# Side-chain replacements in an antibody Fv against a molybdopterin synthase sulfur carrier subunit

The starting design was an antibody Fv set against the molybdopterin synthase sulfur carrier subunit from Chloroflexota, possibly one domain of the full protein. The structures and binding changes described here came from a computational model, and none was measured.

Target: MNIHIRYFASLREIVGRSEETLTLSEGASVADARTHLLTRYPRLQSIIERCIYALNKQYVPMETTLHDGDEVVFIPPMGGGRECSQSR

Starting design: VH: EVQLVESGGGLVQPGGSLRLSCAASGFTVSINFMTWVRQAPGKGLEWVSVIYPNGNIYYADSVKGRFTISRHNSKNTLFLQMNSLRAEDTAVYYCARTSYDPERYVWGQGTTVTVSS VL: DIQMTQSPSSLSASVGDRVTITCRASQSILDELNWYQQKPGKAPKLLIFAASSLKTGAPSRFSGSGSGTDFTLTISSLQPEDFATYYCQQYYSLSRLTFGQGTKLEIK

This is the structural model for those sequences.
Amino acid sequence: MNIHIRYFASLREIVGRSEETLTLSEGASVADARTHLLTRYPRLQSIIERCIYALNKQYVPMETTLHDGDEVVFIPPMGGGRECSQSR
Amino acid sequence: EVQLVESGGGLVQPGGSLRLSCAASGFTVSINFMTWVRQAPGKGLEWVSVIYPNGNIYYADSVKGRFTISRHNSKNTLFLQMNSLRAEDTAVYYCARTSYDPERYVWGQGTTVTVSS
Amino acid sequence: DIQMTQSPSSLSASVGDRVTITCRASQSILDELNWYQQKPGKAPKLLIFAASSLKTGAPSRFSGSGSGTDFTLTISSLQPEDFATYYCQQYYSLSRLTFGQGTKLEIK
């Protein structure tokens, strides 16, 4: 199945693009998409585990099952430089 | 049909407290980014606080420790508890739904807080 | 925090003039920048998102450009109803949205 990914903020910077399509097995979850992205873009490791997830513009937990044509957005919990000093 | 309505503004003395309310209709508060923005008379817009769908909360440095953002899911309402108020907190306070997608932003019409001796 | 600096802080122009307002971010925000119009006593109204995308229903005389740190709002032919204050706002950081200080546009 084909899943549309949109990148935001620091994830866009690391990935180098605003969007792409992933091909995943039928029945894959948001967590499976996350694992796939970590394999492709290892620099996401410290950020993507803390992301908030949107599925078709609704915020969802990572266990949520995906379907063909779904749009998934990974939203970092903080942007702009001060994340570590606030989230201790 | 999507709407935000602020209330609870008024005149208060320095050191006092107020609780602002923001009632939402047409969408669910608990699954959205909800934000307070203020504007002092004749001044620009200043971000105050945000509560994330997952419950994470962030404050502007100017209000941290004095203001508390919260929400009541059953009432579909966002709140801002303002303690230890100062003259510089005088502003129109806007409630907003914010997002990674700016086209999803919704603004209230604001409620006025005046902190004056 | 990501500081947003607008220039000028105010300007006067005539109907029909081309007007340019600039906004600079203290760090790269990609294209994740909004432009708002605010009239006295009203909430801000979104004109431009993603630096250059015109909000549906906004007049086509408004345009935006830029990426990274430097951004521009242009009004190609000023109209009487464009009397307002304009704000840039970054949404690169959802936990710390910041606005420029505003540009007051006066029409003569």

H: and L: mark the antibody's heavy and light chains, and unprefixed residues belong to the target. Numbering is sequential along each chain.

In CDR-H3, H:Tyr100 lay across a largely hydrophobic patch of Phe8, Ala54, Tyr59, Val73 and Ile75, while H:Asp101 formed a salt bridge with Lys57. H:Phe33 and CDR-H2 gathered around Ile52, Tyr59, Pro77 and Met78. The light chain covered Phe8, Ala9 and the helical residues Arg12 and Glu13, with L:Asp31 and L:Glu32 both paired to Arg12.

## Trial 1: H:Pro53Asp and H:Tyr100Thr

Together, H:Pro53Asp and H:Tyr100Thr were predicted to bind more weakly than the start. The model could not place the variant reliably, so its contacts were unknown. H:Pro53 had rested against Tyr59, and H:Tyr100 had covered the hydrophobic patch. Aspartate adds charge and threonine has much less reach than tyrosine, so either could have been responsible.

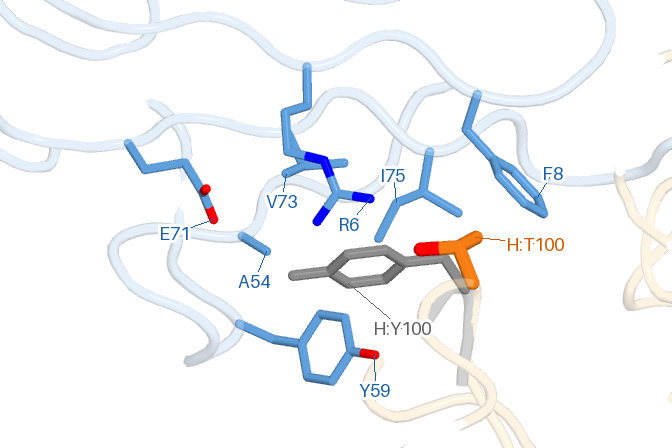
H:Tyr100Thr laid onto the earlier pose near Phe8, Ala54, Val73 and Ile75, with the old side chain gray, the new one orange and target residues blue. These views use one predicted model apiece and draw its polar contacts as dashes; a bond that most other predictions lack is treated as absent in the text.

## Trial 2: L:Leu30Asp

L:Leu30Asp scored below the start, which remained the current lead. In CDR-L1, the leucine had leaned against Arg12 and Glu13, and the variant had no dependable pose. Aspartate probably gave up nonpolar contact while adding negative charge near Glu13 and the binder's own acidic residues.

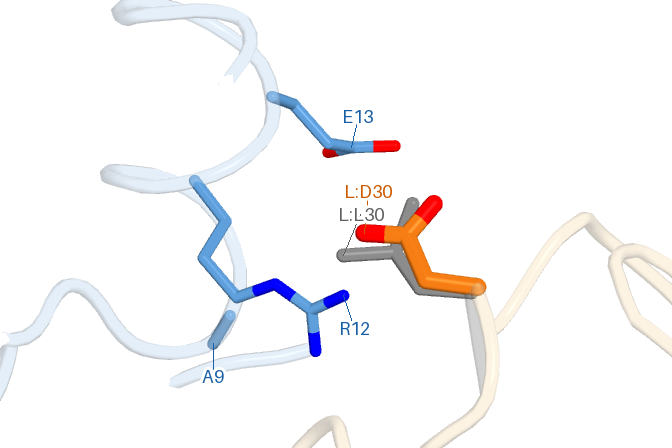
L:Leu30Asp superimposed on the earlier pose, beside Ala9, Arg12 and Glu13.

## Trial 3: H:Tyr52Trp

With H:Tyr52Trp, predicted affinity was much higher, and this became the current lead. The CDR-H2 tyrosine had contacted Ile52 and Pro77 and hydrogen-bonded to the Pro77 backbone. Tryptophan lost that bond but kept both neighbors and reached Ile75. Elsewhere, H:Arg104 came into contact with Lys57. The broader ring likely covered this nonpolar surface well enough to outweigh the missing bond.

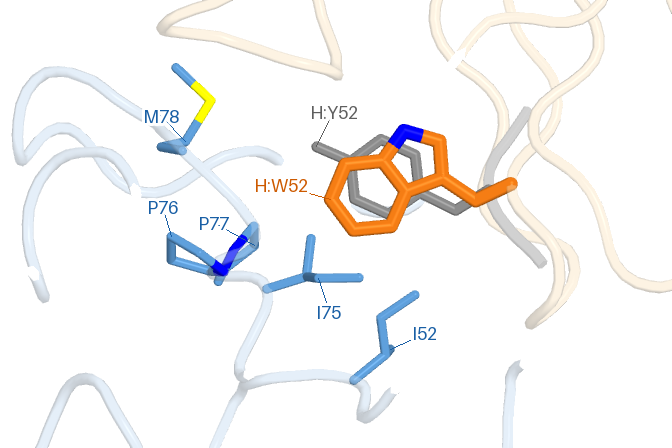
H:Tyr52Trp among Ile52, Ile75, Pro76, Pro77 and Met78.

## Trial 4: L:Ser95Lys

L:Ser95Lys was predicted to be severely damaging and was dropped. The CDR-L3 serine had only grazed Met78, and the lysine variant could not be positioned with confidence. A long, charged side chain may have been hard to accommodate, though so faint an original contact explained little.

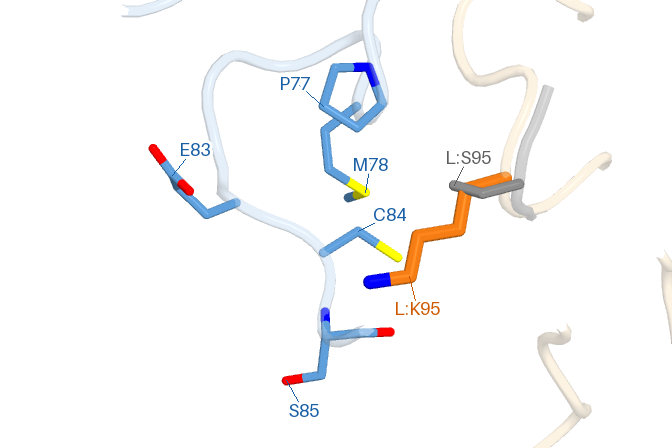
L:Ser95Lys overlaid on the earlier pose, near Pro77, Met78 and Cys84.

## Trial 5: H:Tyr58Phe

H:Tyr58Phe left predicted affinity about the same and was not kept. In the current lead, this CDR-H2 tyrosine lay against Cys84, whereas phenylalanine just brushed Pro77 and Met78. Neither the hydroxyl nor the Cys84 contact seemed to matter much.

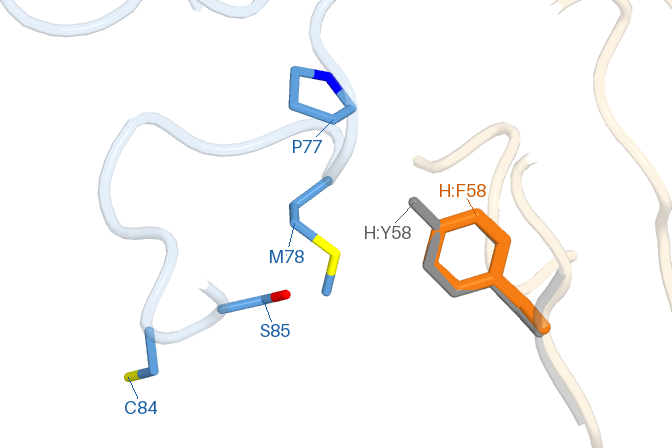
H:Tyr58Phe with Pro77, Met78, Cys84 and Ser85.

## Trial 6: H:Tyr105Ala and L:Ser93Asp

The pair H:Tyr105Ala and L:Ser93Asp was predicted to be advantageous, and both joined the current lead. H:105, in CDR-H3, made no stable target contact as either residue. In CDR-L3, aspartate settled against Met78, where serine had lacked a consistent partner. That contact may have helped, or removing the tyrosine may have let CDR-H3 relax; the trial could not separate them.

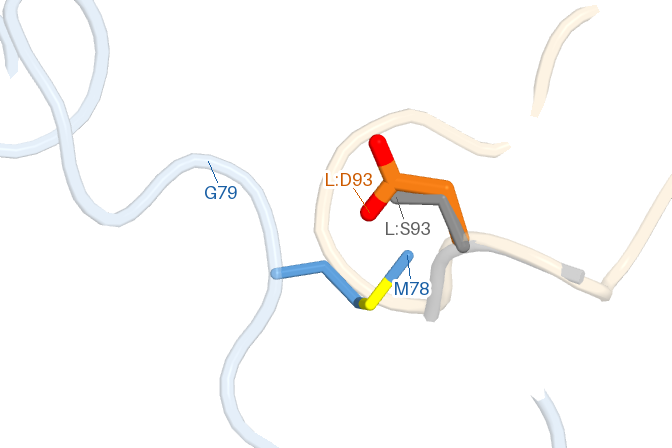
L:Ser93Asp next to Met78 and Gly79.

## Trial 7: H:Asn56Asp

H:Asn56Asp scored about level with the current lead, which stayed unchanged. The CDR-H2 asparagine had no lasting contact, while aspartate met Arg82 and formed a salt bridge. Arg82 lies in the target's probably flexible C-terminal tail, where an exposed ion pair may barely repay the cost of shedding water and restricting motion.

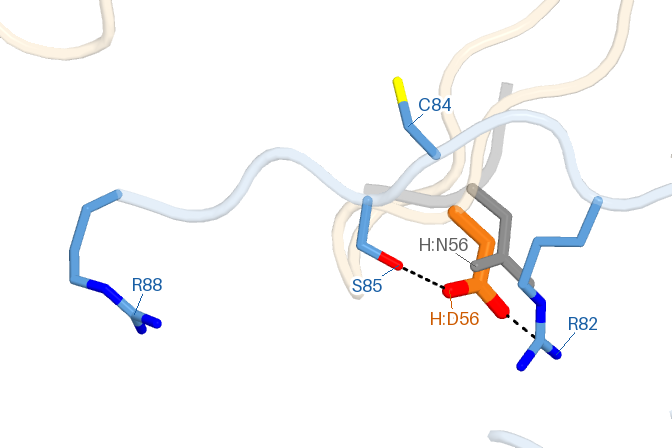
H:Asn56Asp with Arg82, Cys84, Ser85 and Arg88.

## Trial 8: H:Ile31Asn

The H:Ile31Asn variant was predicted to bind more tightly and became the current lead. In CDR-H1, isoleucine had only skimmed Gln58 and Tyr59. Asparagine hydrogen-bonded to Gln58 and the Tyr59 backbone, suggesting that this target loop offered polar partners a hydrocarbon side chain could not use.

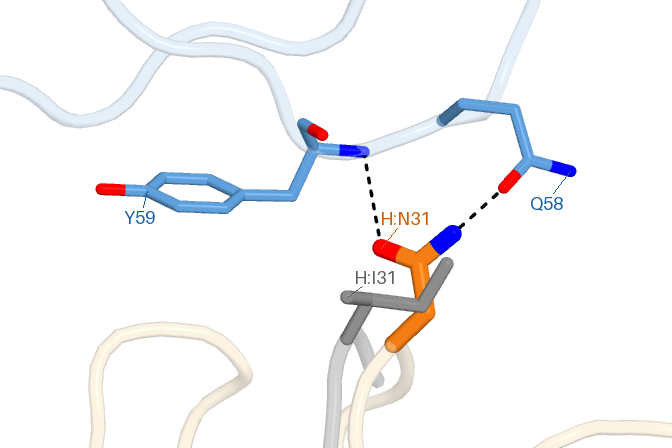
H:Ile31Asn beside Gln58 and Tyr59.

## Trial 9: L:Tyr92Ala

Predicted affinity was lower with L:Tyr92Ala, so the tyrosine stayed. From CDR-L3, it had lain against Ala9 and Glu13 and hydrogen-bonded to Glu13. Alanine made only glancing contact with Phe8, Ala9 and Met78. The bond from H:Asn31 to the Tyr59 backbone and the contact between L:Leu30 and Ala9 also disappeared, hinting at a wider shift in fit.

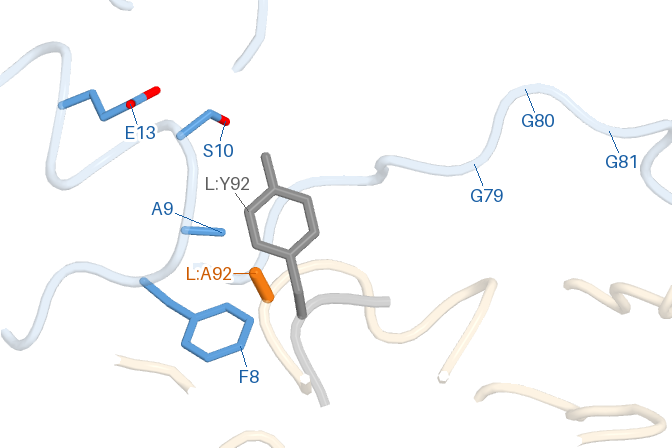
L:Tyr92Ala near Phe8, Ala9, Ser10 and Glu13.

## Trial 10: L:Asp31Glu

L:Asp31Glu made the design less likely to bind, by the model, and was set aside. Both acids formed a salt bridge with Arg12. With glutamate, however, L:Glu32 lost its hydrogen bond to the Ala9 backbone, and H:Asn31 lost its bond to the Tyr59 backbone. The extra methylene may have preserved the ion pair only by nudging the binder out of position.

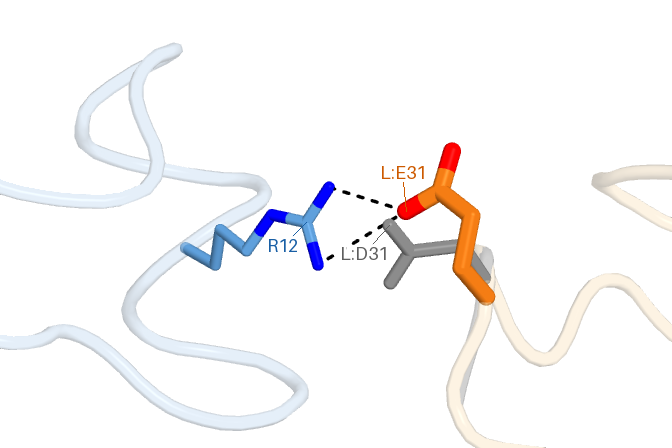
L:Asp31Glu alongside Arg12.

## Trial 11: L:Tyr92Leu

L:Tyr92Leu scored far below the current lead and was discarded. Leucine retained contact with Ala9 but lost both the packing and the hydrogen bond with Glu13. L:Glu32 also let go of the Ala9 backbone. Hydrophobic bulk apparently could not substitute for a flat ring with a polar tip.

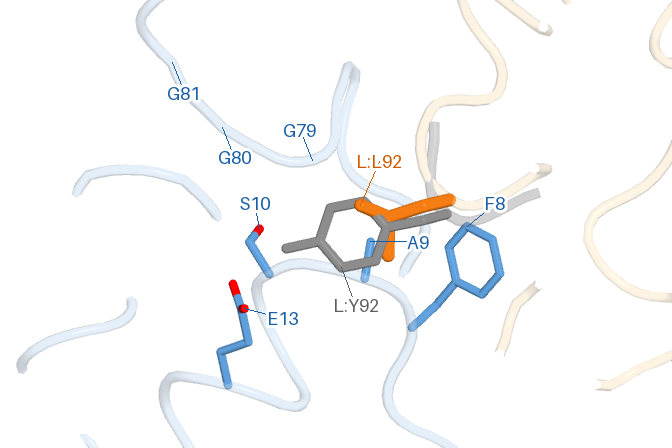
L:Tyr92Leu near Phe8, Ala9, Ser10 and Glu13.

## Trial 12: H:Asn31Ile and L:Asp93Ser

Restoring starting residues with H:Asn31Ile and L:Asp93Ser lowered predicted affinity, and the current lead stood. Isoleucine gave up the hydrogen bonds to Gln58 and Tyr59, barely reaching the latter. At L:93, a light touch on Met78 became a light touch on Met78 and Gly79. Given trial 8, losing the asparagine could have accounted for the decline, leaving the value of L:Asp93 unresolved.

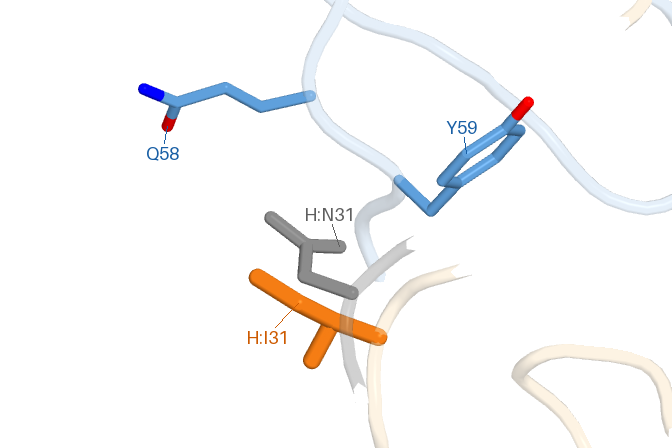
H:Asn31Ile beside Gln58 and Tyr59.

## Trial 13: H:Tyr100Leu

The H:Tyr100Leu variant was predicted to bind far more weakly and was not retained. Tyrosine had spanned Arg6, Phe8, Ala54, Val73 and Ile75, and with leucine the model found no trustworthy arrangement. Consistent with trial 1, this patch seemed to need the length and flat face of an aromatic ring.

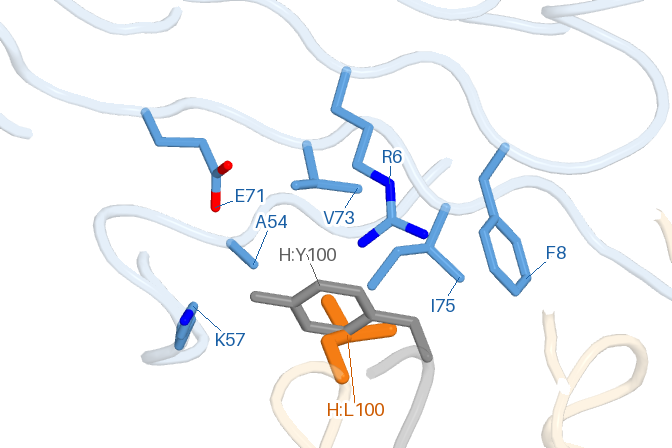
H:Tyr100Leu laid onto the earlier pose, near Arg6, Phe8, Ala54, Val73 and Ile75.

## Trial 14: L:Tyr92Gly

L:Tyr92Gly was predicted to be damaging, and the current lead was kept. Glycine lost the tyrosine's hold on Glu13 and only grazed Phe8, Ala9 and Gly79. L:Asp93 gained contact and a backbone hydrogen bond with Gly79, but the H:Asn31 bond to Tyr59 and the L:Leu30 contact with Ala9 vanished. Alanine, leucine and glycine all lost the Glu13 interaction, a plausible shared cause, though the contacts did not clearly explain why leucine fared worst.

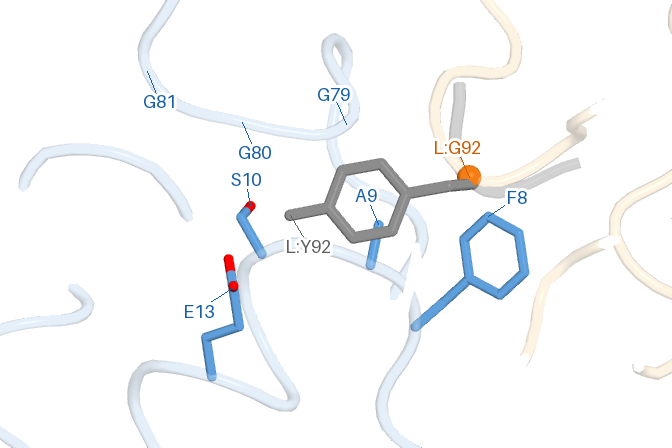
L:Tyr92Gly near Phe8, Ala9, Glu13 and Gly79.

## Trial 15: H:Asp101Tyr and L:Leu94Val

Combining H:Asp101Tyr with L:Leu94Val gave a much lower predicted affinity, and neither was adopted. Tyrosine traded the Lys57 salt bridge for contact with Arg6 and Lys57 and a hydrogen bond to Glu71. In CDR-L3, the shorter valine left Phe8 and scarcely reached Ile75, while L:Tyr91 also lost Phe8. Removing the ion pair, uncovering Phe8, or both could have caused the drop.

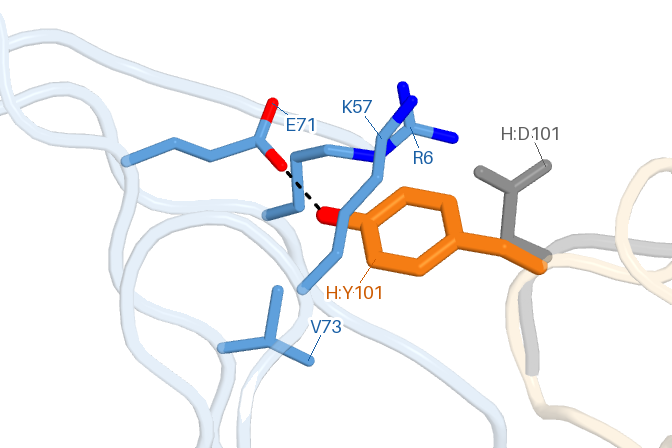
H:Asp101Tyr among Arg6, Lys57, Glu71 and Val73.

## The final design

The best design came from trial 8 and carried H:Ile31Asn, H:Tyr52Trp, H:Tyr105Ala and L:Ser93Asp. It was predicted to bind much more tightly than the start, with moderate confidence in the modelled interface.

Final design: VH: EVQLVESGGGLVQPGGSLRLSCAASGFTVSNNFMTWVRQAPGKGLEWVSVIWPNGNIYYADSVKGRFTISRHNSKNTLFLQMNSLRAEDTAVYYCARTSYDPERAVWGQGTTVTVSS VL: DIQMTQSPSSLSASVGDRVTITCRASQSILDELNWYQQKPGKAPKLLIFAASSLKTGAPSRFSGSGSGTDFTLTISSLQPEDFATYYCQQYYDLSRLTFGQGTKLEIK

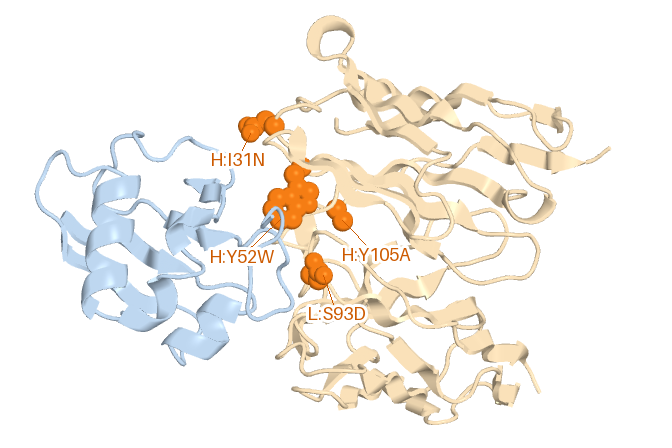
The whole final complex, with the target pale blue, the binder pale orange and side chains that differ from the start as orange spheres.

## What this target wants from a binder

The predictions favored large aromatics on the target's nonpolar surface: tryptophan at H:52 over Ile52, Ile75, Pro76 and Pro77, and tyrosine at H:100 over Phe8, Ala54, Val73 and Ile75. Around these, they favored well-fitted polar groups: asparagine at H:31 for Gln58 and Tyr59, tyrosine at L:92 for Glu13, and the shorter acid at L:31 for Arg12.

The best model also paired L:Glu32 with Arg12 and H:Asp101 with Lys57, and set L:Tyr91 and L:Leu94 against Phe8, although none was tested alone. H:Ala105 and L:Asp93 were supported only as a pair.

The predictions argued against smaller, nonaromatic residues at H:100 or L:92, aspartate in place of L:Leu30, and lysine at L:95. An added salt bridge to the target's tail brought no clear predicted gain.